# Shaping a nanobody to a strand and helix of its target

The target, a heavy metal-binding domain-containing protein from Oscillospiraceae, offers this nanobody a β-strand with a helix alongside it. The binder's CDR3 loop hydrogen-bonds to the strand's backbone and reaches across to the helix, while CDR1 and CDR2 rest on the strand's side chains. All structures and binding outcomes here are in silico predictions, not measurements.

Target sequence: MLITTTDTLQGVEIKEYIGLVYGISQDVTGGIGKTGNKLMAKTMEPLKEALQAAGEEVGADAIIGLRVDFEKGFARGTGTAVKLK

Starting nanobody: QVQLQESGGGLVQAGGSLKLSCTASGLTPGLIVLGWFRQIARKKREFVASIDSFLGSINYLDSVKGRFIISRDDAKNTLYLQMNSLKPEDTAVYYCAASNYGTDNPERIRYSYWGQGTQVTVSS

Predicted structure:
């Protein structure tokens, strides 16, 4: 399932705006360096999986307008589930 | 790994009250939607109540509205179900469930984590 930060998808029309989806993953302790970049990727992968699960439950083809917020101990993602033509 | 453990089940007379608890351990700060389900013998598991900390919403099965109260204590990582005015039809195994995702259509959420269940028996 495509997940993007943009409000539109190049070359594809949106058929239906389904609604809000959101997910959460454990935020890892960030660092300045190679280890920090690997830990950030480990945070984003479970978050993407949670958002994909949310999108699948509502029958979405894509999730647009992704926002990611970090709070103490976890990361949260929100987006809009859509159907594509 | 998130683990959920229910407690507080038992035998109670019709009209009585019972309070279920569900304690979560592991990576629990990542749980957004918490819920209670029940399974009557040989039937599909049915939704009872949920609390969504992202939307700030609470939902109930129609037949339990006004009798059951879902609540949570974040400091203790504990979910509760206060069950009042119990009826024999409420006899079931009650399950605690949790999800790390949600939607603005809460009846469609699939829960990723489940407890082992606690028996509630309501005698007439």
């Amino acid at each position: 399932m495509l997940i993007t930060t943009t409000d539109t998808l190049q070359g594809v029309e949106i058929k239906e705006y389904i609604g809000l989806v959101y997910g959460i993953s454990q935020d890892v302790t960030g660092g300045i360096g190679k280890t920090g970049n690997k830990l950030m990727a480990k945070t984003m992968e479970p978050l993407k999986e949670a958002l994909q699960a949310a999108g699948e439950e509502v029958g979405a083809d894509a999730i647009i307008g992704l926002r990611v917020d970090f709070e103490k101990g976890f990361a949260r993602g929100t987006g809009t589930a859509v159907k594509l033509k | 790994q998130v683990q959920l453990q229910e407690s507080g089940g038992g035998l109670v007379q019709a009209g009585g009250s019972l309070k279920l608890s569900c304690t979560a351990s592991g990576l629990t700060p990542g749980l957004i939607v918490l819920g209670w389900f029940r399974q009557i013998a040989r039937k599909k598991r049915e939704f009872v109540a949920s609390i969504d900390s992202f939307l700030g919403s609470i939902n109930y099965l129609d037949s339990v509205k006004g009798r059951f109260i879902i609540s949570r204590d974040d400091a203790k990582n504990t979910l509760y179900l206060q069950m009042n005015s119990l009826k024999p039809e409420d006899t079931a195994v009650y399950y605690c469930a949790a999800s790390n995702y949600g939607t603005d259509n809460p009846e469609r959420i699939r829960y990723s984590y489940w407890g082992q269940g606690t028996q509630v028996t309501v005698s007439s």

Residues are numbered sequentially along each chain, without an antibody numbering scheme. Each trial alters the template, meaning the best nanobody so far, and is compared with it.

## The strand edge around target L20 and Y22

Trial 1 makes G102->L and D104->N in CDR3, where the original residues form backbone hydrogen bonds with target Y22 and L20, respectively. This form is predicted to perform far worse than the template. No reliable complex emerges. Leucine may crowd the strand pairing, though the two substitutions cannot be separated.

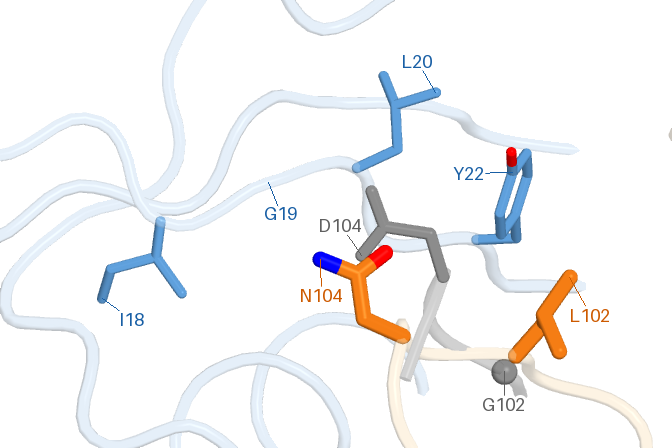
G102->L and D104->N near target L20 and Y22, with old side chains gray, new ones orange and target residues blue. In every panel, a dashed line is a polar contact in that particular model; the description keeps to bonds found in a majority of the models.

Trial 2 combines D52->E, F54->H and T103->P. All three original residues contact target Y22, with F54 also touching T78 and T103 touching A54 and V58. The substitutions greatly weaken the predicted association, and the binder finds no convincing position. Proline cannot donate a backbone hydrogen bond and may distort CDR3, but the CDR2 changes could also be responsible.

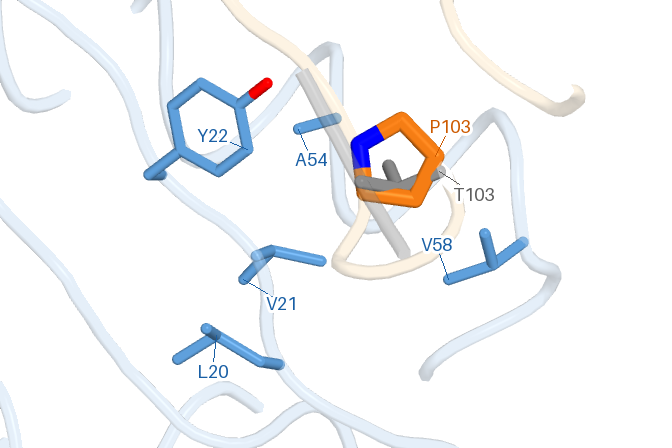
T103->P near target V21, Y22, A54 and V58.

## The flanks, from target Q26 to E57

Trial 3 introduces L27->K in CDR1 and R108->K in CDR3. L27 lies against target Q26, while R108 only grazes target E57. The pair seems to enhance predicted affinity and becomes the template. K27 has no lasting partner, but K108 rests on target V58, and binder Y113 gains a hydrogen bond to Q26. Lysine's slimmer tip may fit better beside the helix, although neither substitution is tested alone.

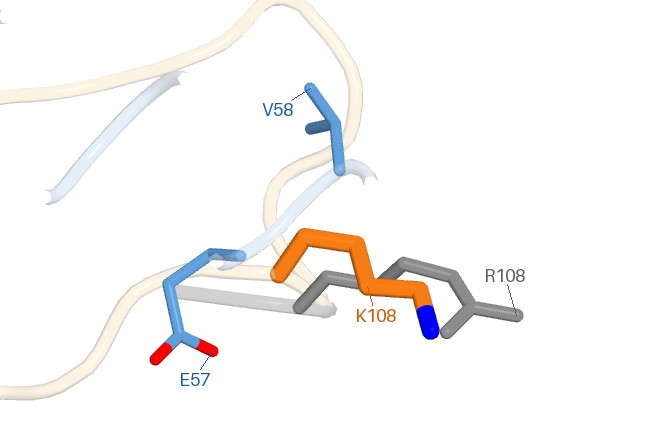
R108->K beside target E57 and V58.

Trial 4 makes L55->Y and R110->K. L55 touches target Y22, and R110 forms a salt bridge with target E57. The variant is computed to perform far worse than the template. Y55 spreads over target L20, Y22 and T78, yet K110 hardly reaches E57. Keeping the charge does not keep the salt bridge, which may need arginine's reach and broad tip.

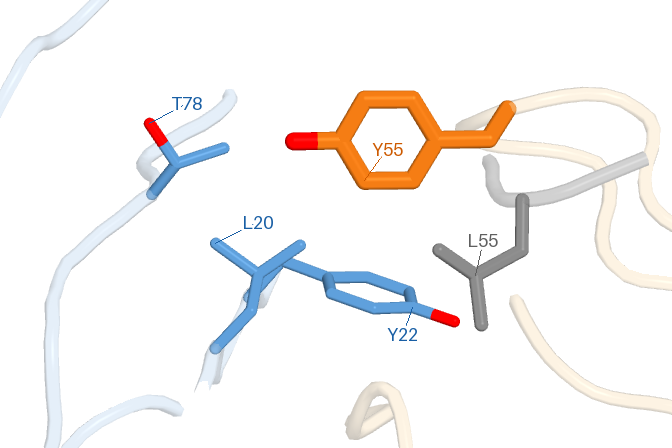
L55->Y with target L20, Y22 and T78.

## CDR3 along the strand

Trial 5 brings together I32->W, G102->V and D104->E. I32 leans on target Y22, G102 pairs with its backbone, and D104 contacts target G19 and L20. The modelled association weakens sharply, with no dependable binding geometry. Each substitution adds bulk along the strand, so crowding is a plausible cause.

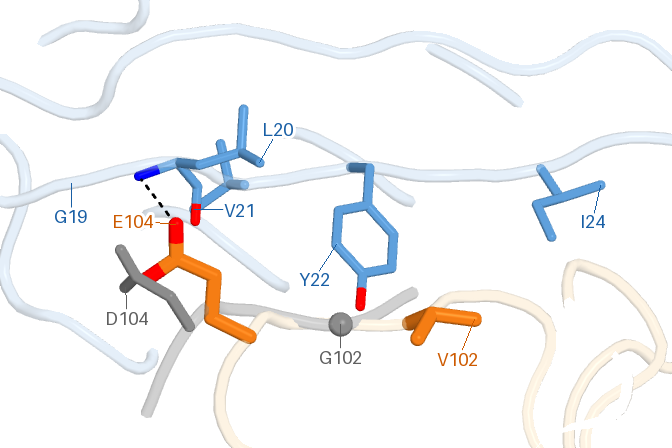
D104->E and G102->V along target G19, L20, V21 and Y22.

Trial 6 tests N100->I with K108->S. N100 shares a backbone hydrogen bond with target I24, and K108 touches target V58. Predicted affinity appears much diminished. I100 contacts target A50 but lacks the bond to I24, and the short S108 only brushes the helix. Either loss could matter.

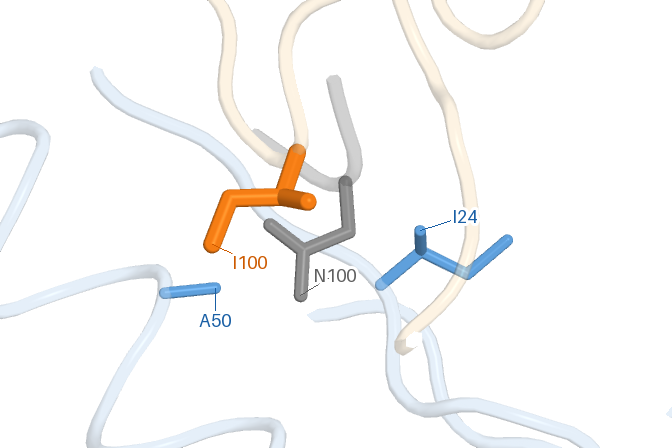
N100->I near target I24 and A50.

Trial 7 pairs N100->L with R110->H, changing the residues that bond to target I24 and E57. This form is expected to bind less well than the template. L100 keeps the backbone bond and touches target Q26, but H110 makes no salt bridge, and binder Y101 and K108 also lose helix contacts. A looser hold on the helix is a likely explanation.

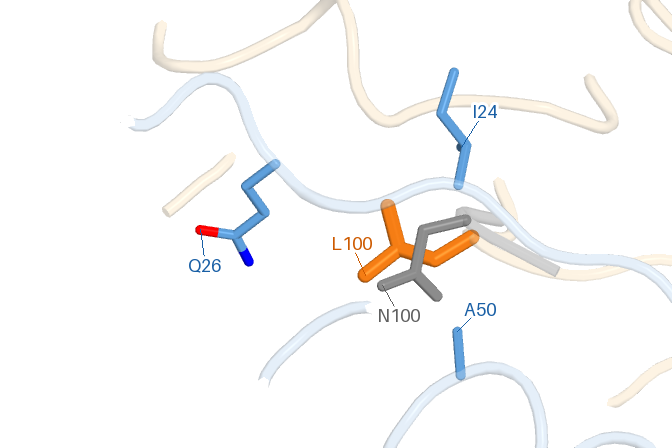
N100->L with target I24, Q26 and A50.

Trial 8 makes only D104->Q. The aspartate touches target G19 and L20 and bonds to the L20 backbone through both its main chain and its side chain. The substitution weakens the predicted association. Q104 still bonds to L20, but the main-chain pairing disappears, as do the contacts of binder K108 and Y113. The longer side chain may shift the loop, and new backbone bonds from CDR1 to target Q26 apparently do not compensate.

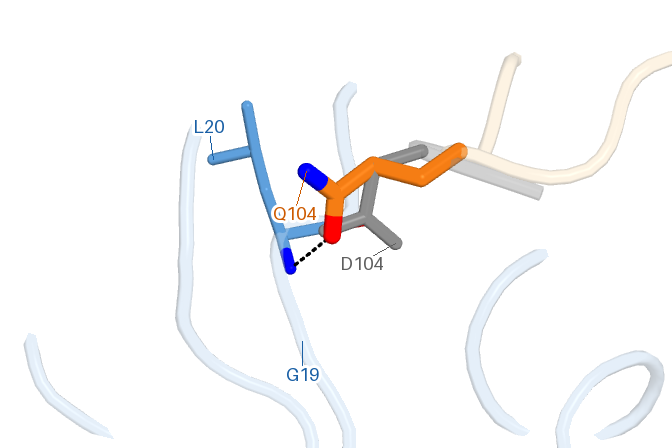
D104->Q beside target G19 and L20.

Trial 9 makes G102->T alone, at the residue paired with the backbone of target Y22. Computed affinity falls steeply, and no credible complex forms. This substitution is enough to explain the outcome, and it echoes the variants carrying leucine or valine here. Glycine probably allows a close approach or a backbone shape that larger residues cannot match.

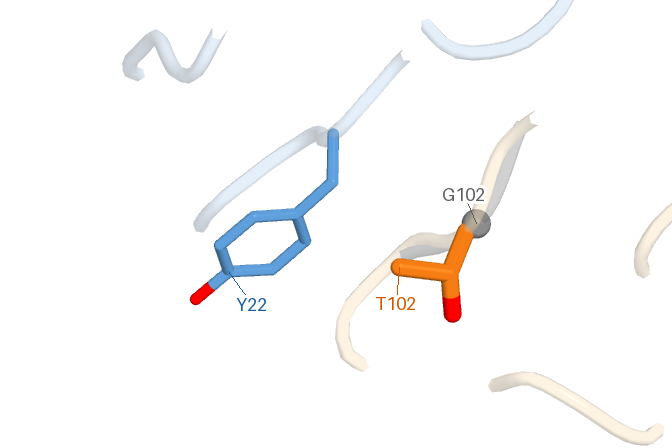
G102->T next to target Y22.

## The sheet face and the neighbouring helix

Trial 10 combines D52->Y, F54->L and Y101->E. D52 hydrogen-bonds to target Y22, F54 covers Y22 and T78, and Y101 lies along the target helix from A50 to E57. The variant is predicted to perform much worse than the template and has no well-defined placement. The CDR2 changes may disrupt the fit around Y22, and E101 could be repelled by target E57.

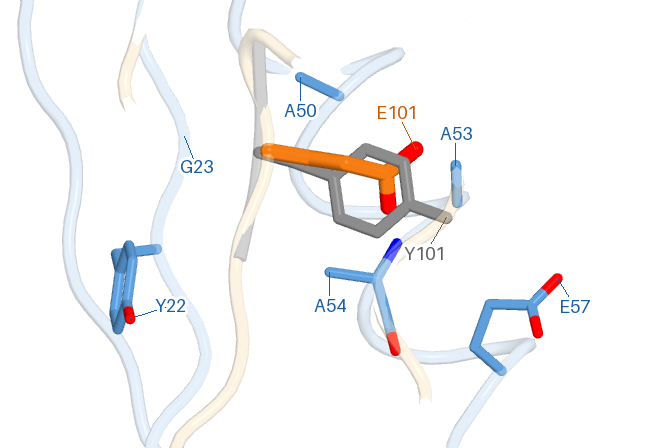
Y101->E among target Y22, A50, A53, A54 and E57.

Trial 11 makes P29->L and F54->Y. In the template, P29 touches target Q26, and F54 sits on target Y22 and T78. The modelled association becomes far weaker. Yet L29 reaches target F74, and Y54 adds a contact with R76 and a hydrogen bond to T78. Binder K108 does leave V58, but the contacts do not readily explain so large a drop.

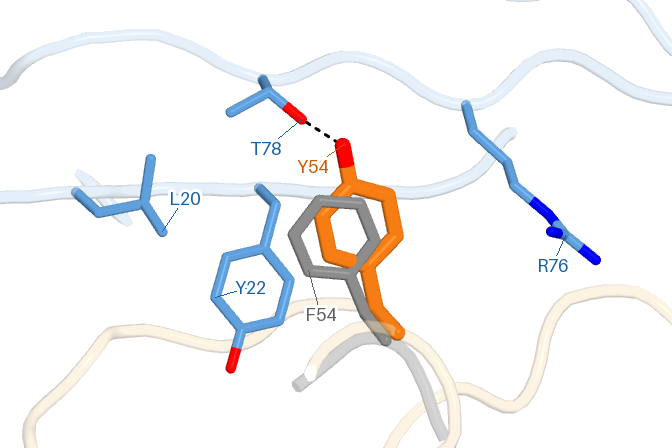
F54->Y with target L20, Y22, R76 and T78.

Trial 12 joins G102->L to K108->H, replacing residues that contact target Y22 and V58. The pair seems to diminish predicted affinity severely, and no stable arrangement is found. Given the result with threonine at 102, leucine could account for this by itself, so little can be learned about histidine at 108.

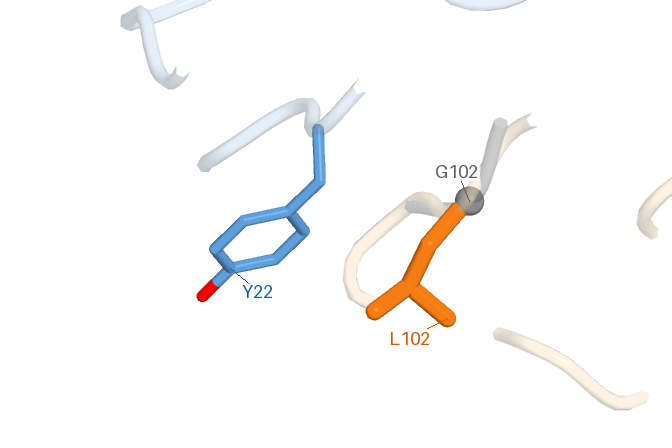
G102->L next to target Y22.

Trial 13 introduces D52->F, Y101->R and D104->Y, whose original residues meet target Y22, the helix and L20, respectively. This form is computed to perform far worse than the template, with no trustworthy docking. Replacing two small polar side chains with rings probably removes their hydrogen bonds and may cause crowding. The effect of R101 remains unknown.

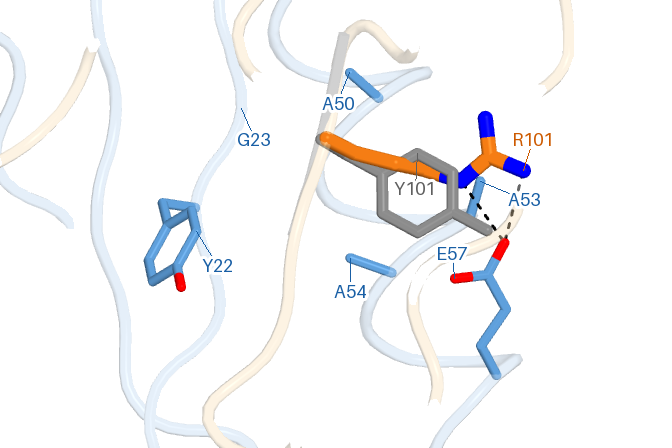
Y101->R among target Y22, A50, A53, A54 and E57.

## CDR1 and the start of CDR3

Trial 14 makes P29->Q alone, changing the proline that rests on target Q26. The predicted association weakens greatly. Q29 only skims target I24 and F74. Since the leucine variant also fared poorly, proline's rigid ring probably helps hold CDR1 in a useful shape.

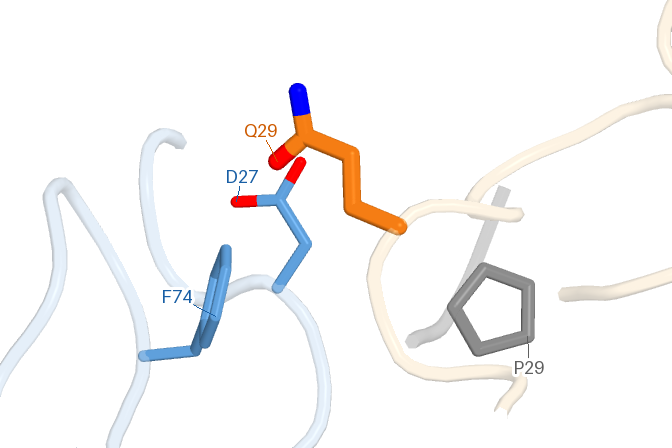
P29->Q near target D27 and F74, with the old binder superimposed on the new pose.

Trial 15 combines I32->V, N100->Y and Y101->D. The original residues touch target Y22, I24 and the helix, respectively. Modelled affinity appears far lower. V32 contacts I24 instead of Y22, Y100 keeps its backbone bond, and D101 retains only target A50. Less cover on Y22, or an acid near the acidic helix, could contribute.

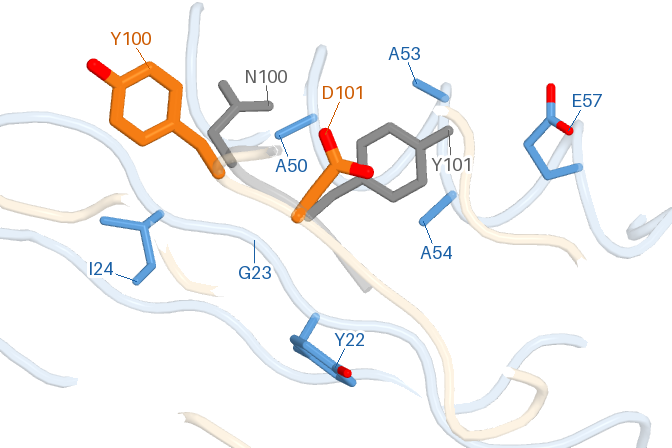
Y101->D and N100->Y near target Y22, I24, A50 and E57.

Trial 16 makes Y101->G alone, removing the ring that lies on target A50, A53, A54 and E57. This form is predicted to perform better than the template and replaces it. G101 itself makes little contact, but binder R110 now touches target A53 and adds a salt bridge to E56, while the N100 side chain bonds to the backbone of target I24. Glycine may give its neighbours room and flexibility that neither tyrosine nor the charged replacements offer.

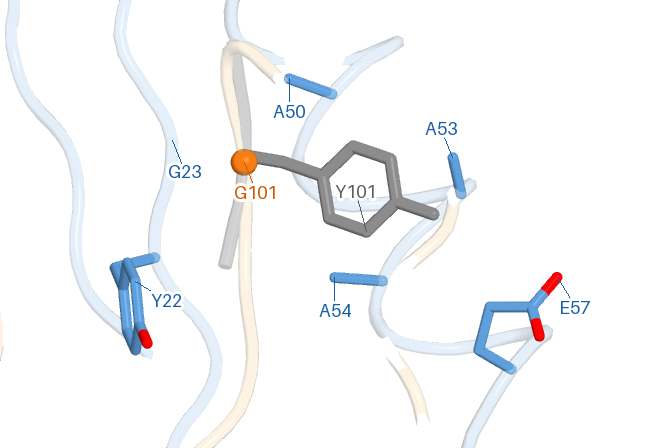
Y101->G among target Y22, G23, A50, A53, A54 and E57.

Trial 17 makes K27->L, G30->L and D104->Q. K27 has no persistent partner, G30 just brushes target I24 and Q26, and D104 bonds to target L20. Together they strengthen the predicted association and are kept. L27 regains Q26, L30 nestles against target I24, S25 and F74, and binder P29 also meets F74. Q104 bonds to L20 without the main-chain pairing. Because D104->Q was unfavorable alone in an earlier template, the new hydrophobic packing of CDR1 is the likelier source of the gain, though this is not isolated.

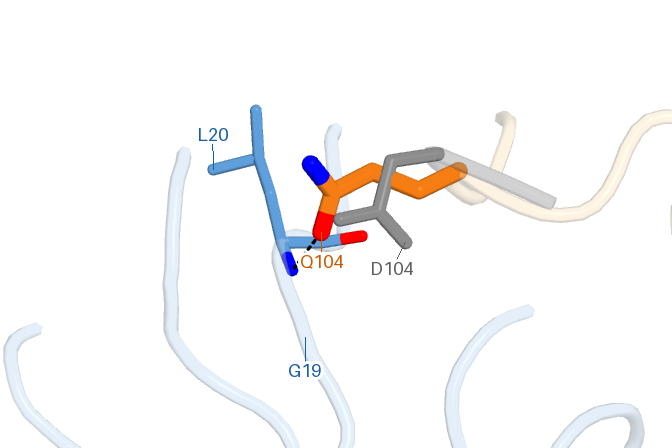
D104->Q beside target G19 and L20.

## What this target wants from a binder

The best design overall comes from trial 17. It carries G30->L, Y101->G, D104->Q and R108->K, with position 27 back at leucine. Its interface is modelled with confidence, and it is predicted to bind far better than the starting nanobody.

Final nanobody: QVQLQESGGGLVQAGGSLKLSCTASGLTPLLIVLGWFRQIARKKREFVASIDSFLGSINYLDSVKGRFIISRDDAKNTLYLQMNSLKPEDTAVYYCAASNGGTQNPEKIRYSYWGQGTQVTVSS

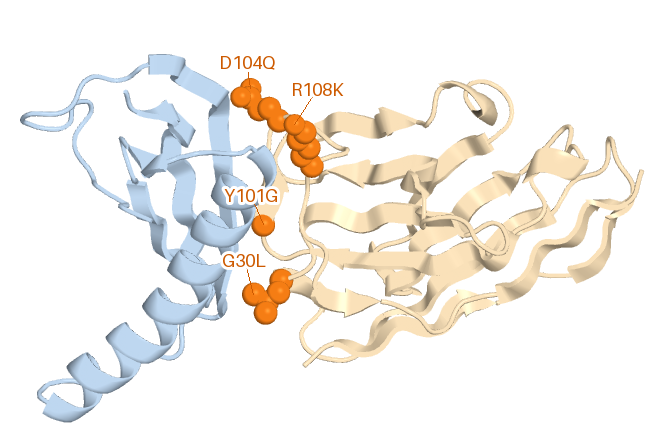
The whole final complex, with the target pale blue, the binder pale orange and side chains that differ from the start shown as orange spheres.

The predictions favor a CDR3 that lies close along the target strand, with binder N100, G102 and T103 making backbone hydrogen bonds to target I24 and Y22. Glycine is preferred at both 101 and 102, and position 104 holds a polar side chain that bonds to the backbone of target L20. On the helix, they favor arginine at 110 for target E56 and E57, and lysine at 108 against V58.

Around target Y22, the favored designs keep binder I32, D52, F54 and L55, although these were only changed in combinations. In CDR1, the predictions favor proline at 29 and, more tentatively, leucines at 27 and 30 to cover target Q26, I24 and F74. They argue against adding a side chain at 102, replacing P29, giving up the R110 salt bridge, or counting on a larger residue with more contacts to raise predicted affinity.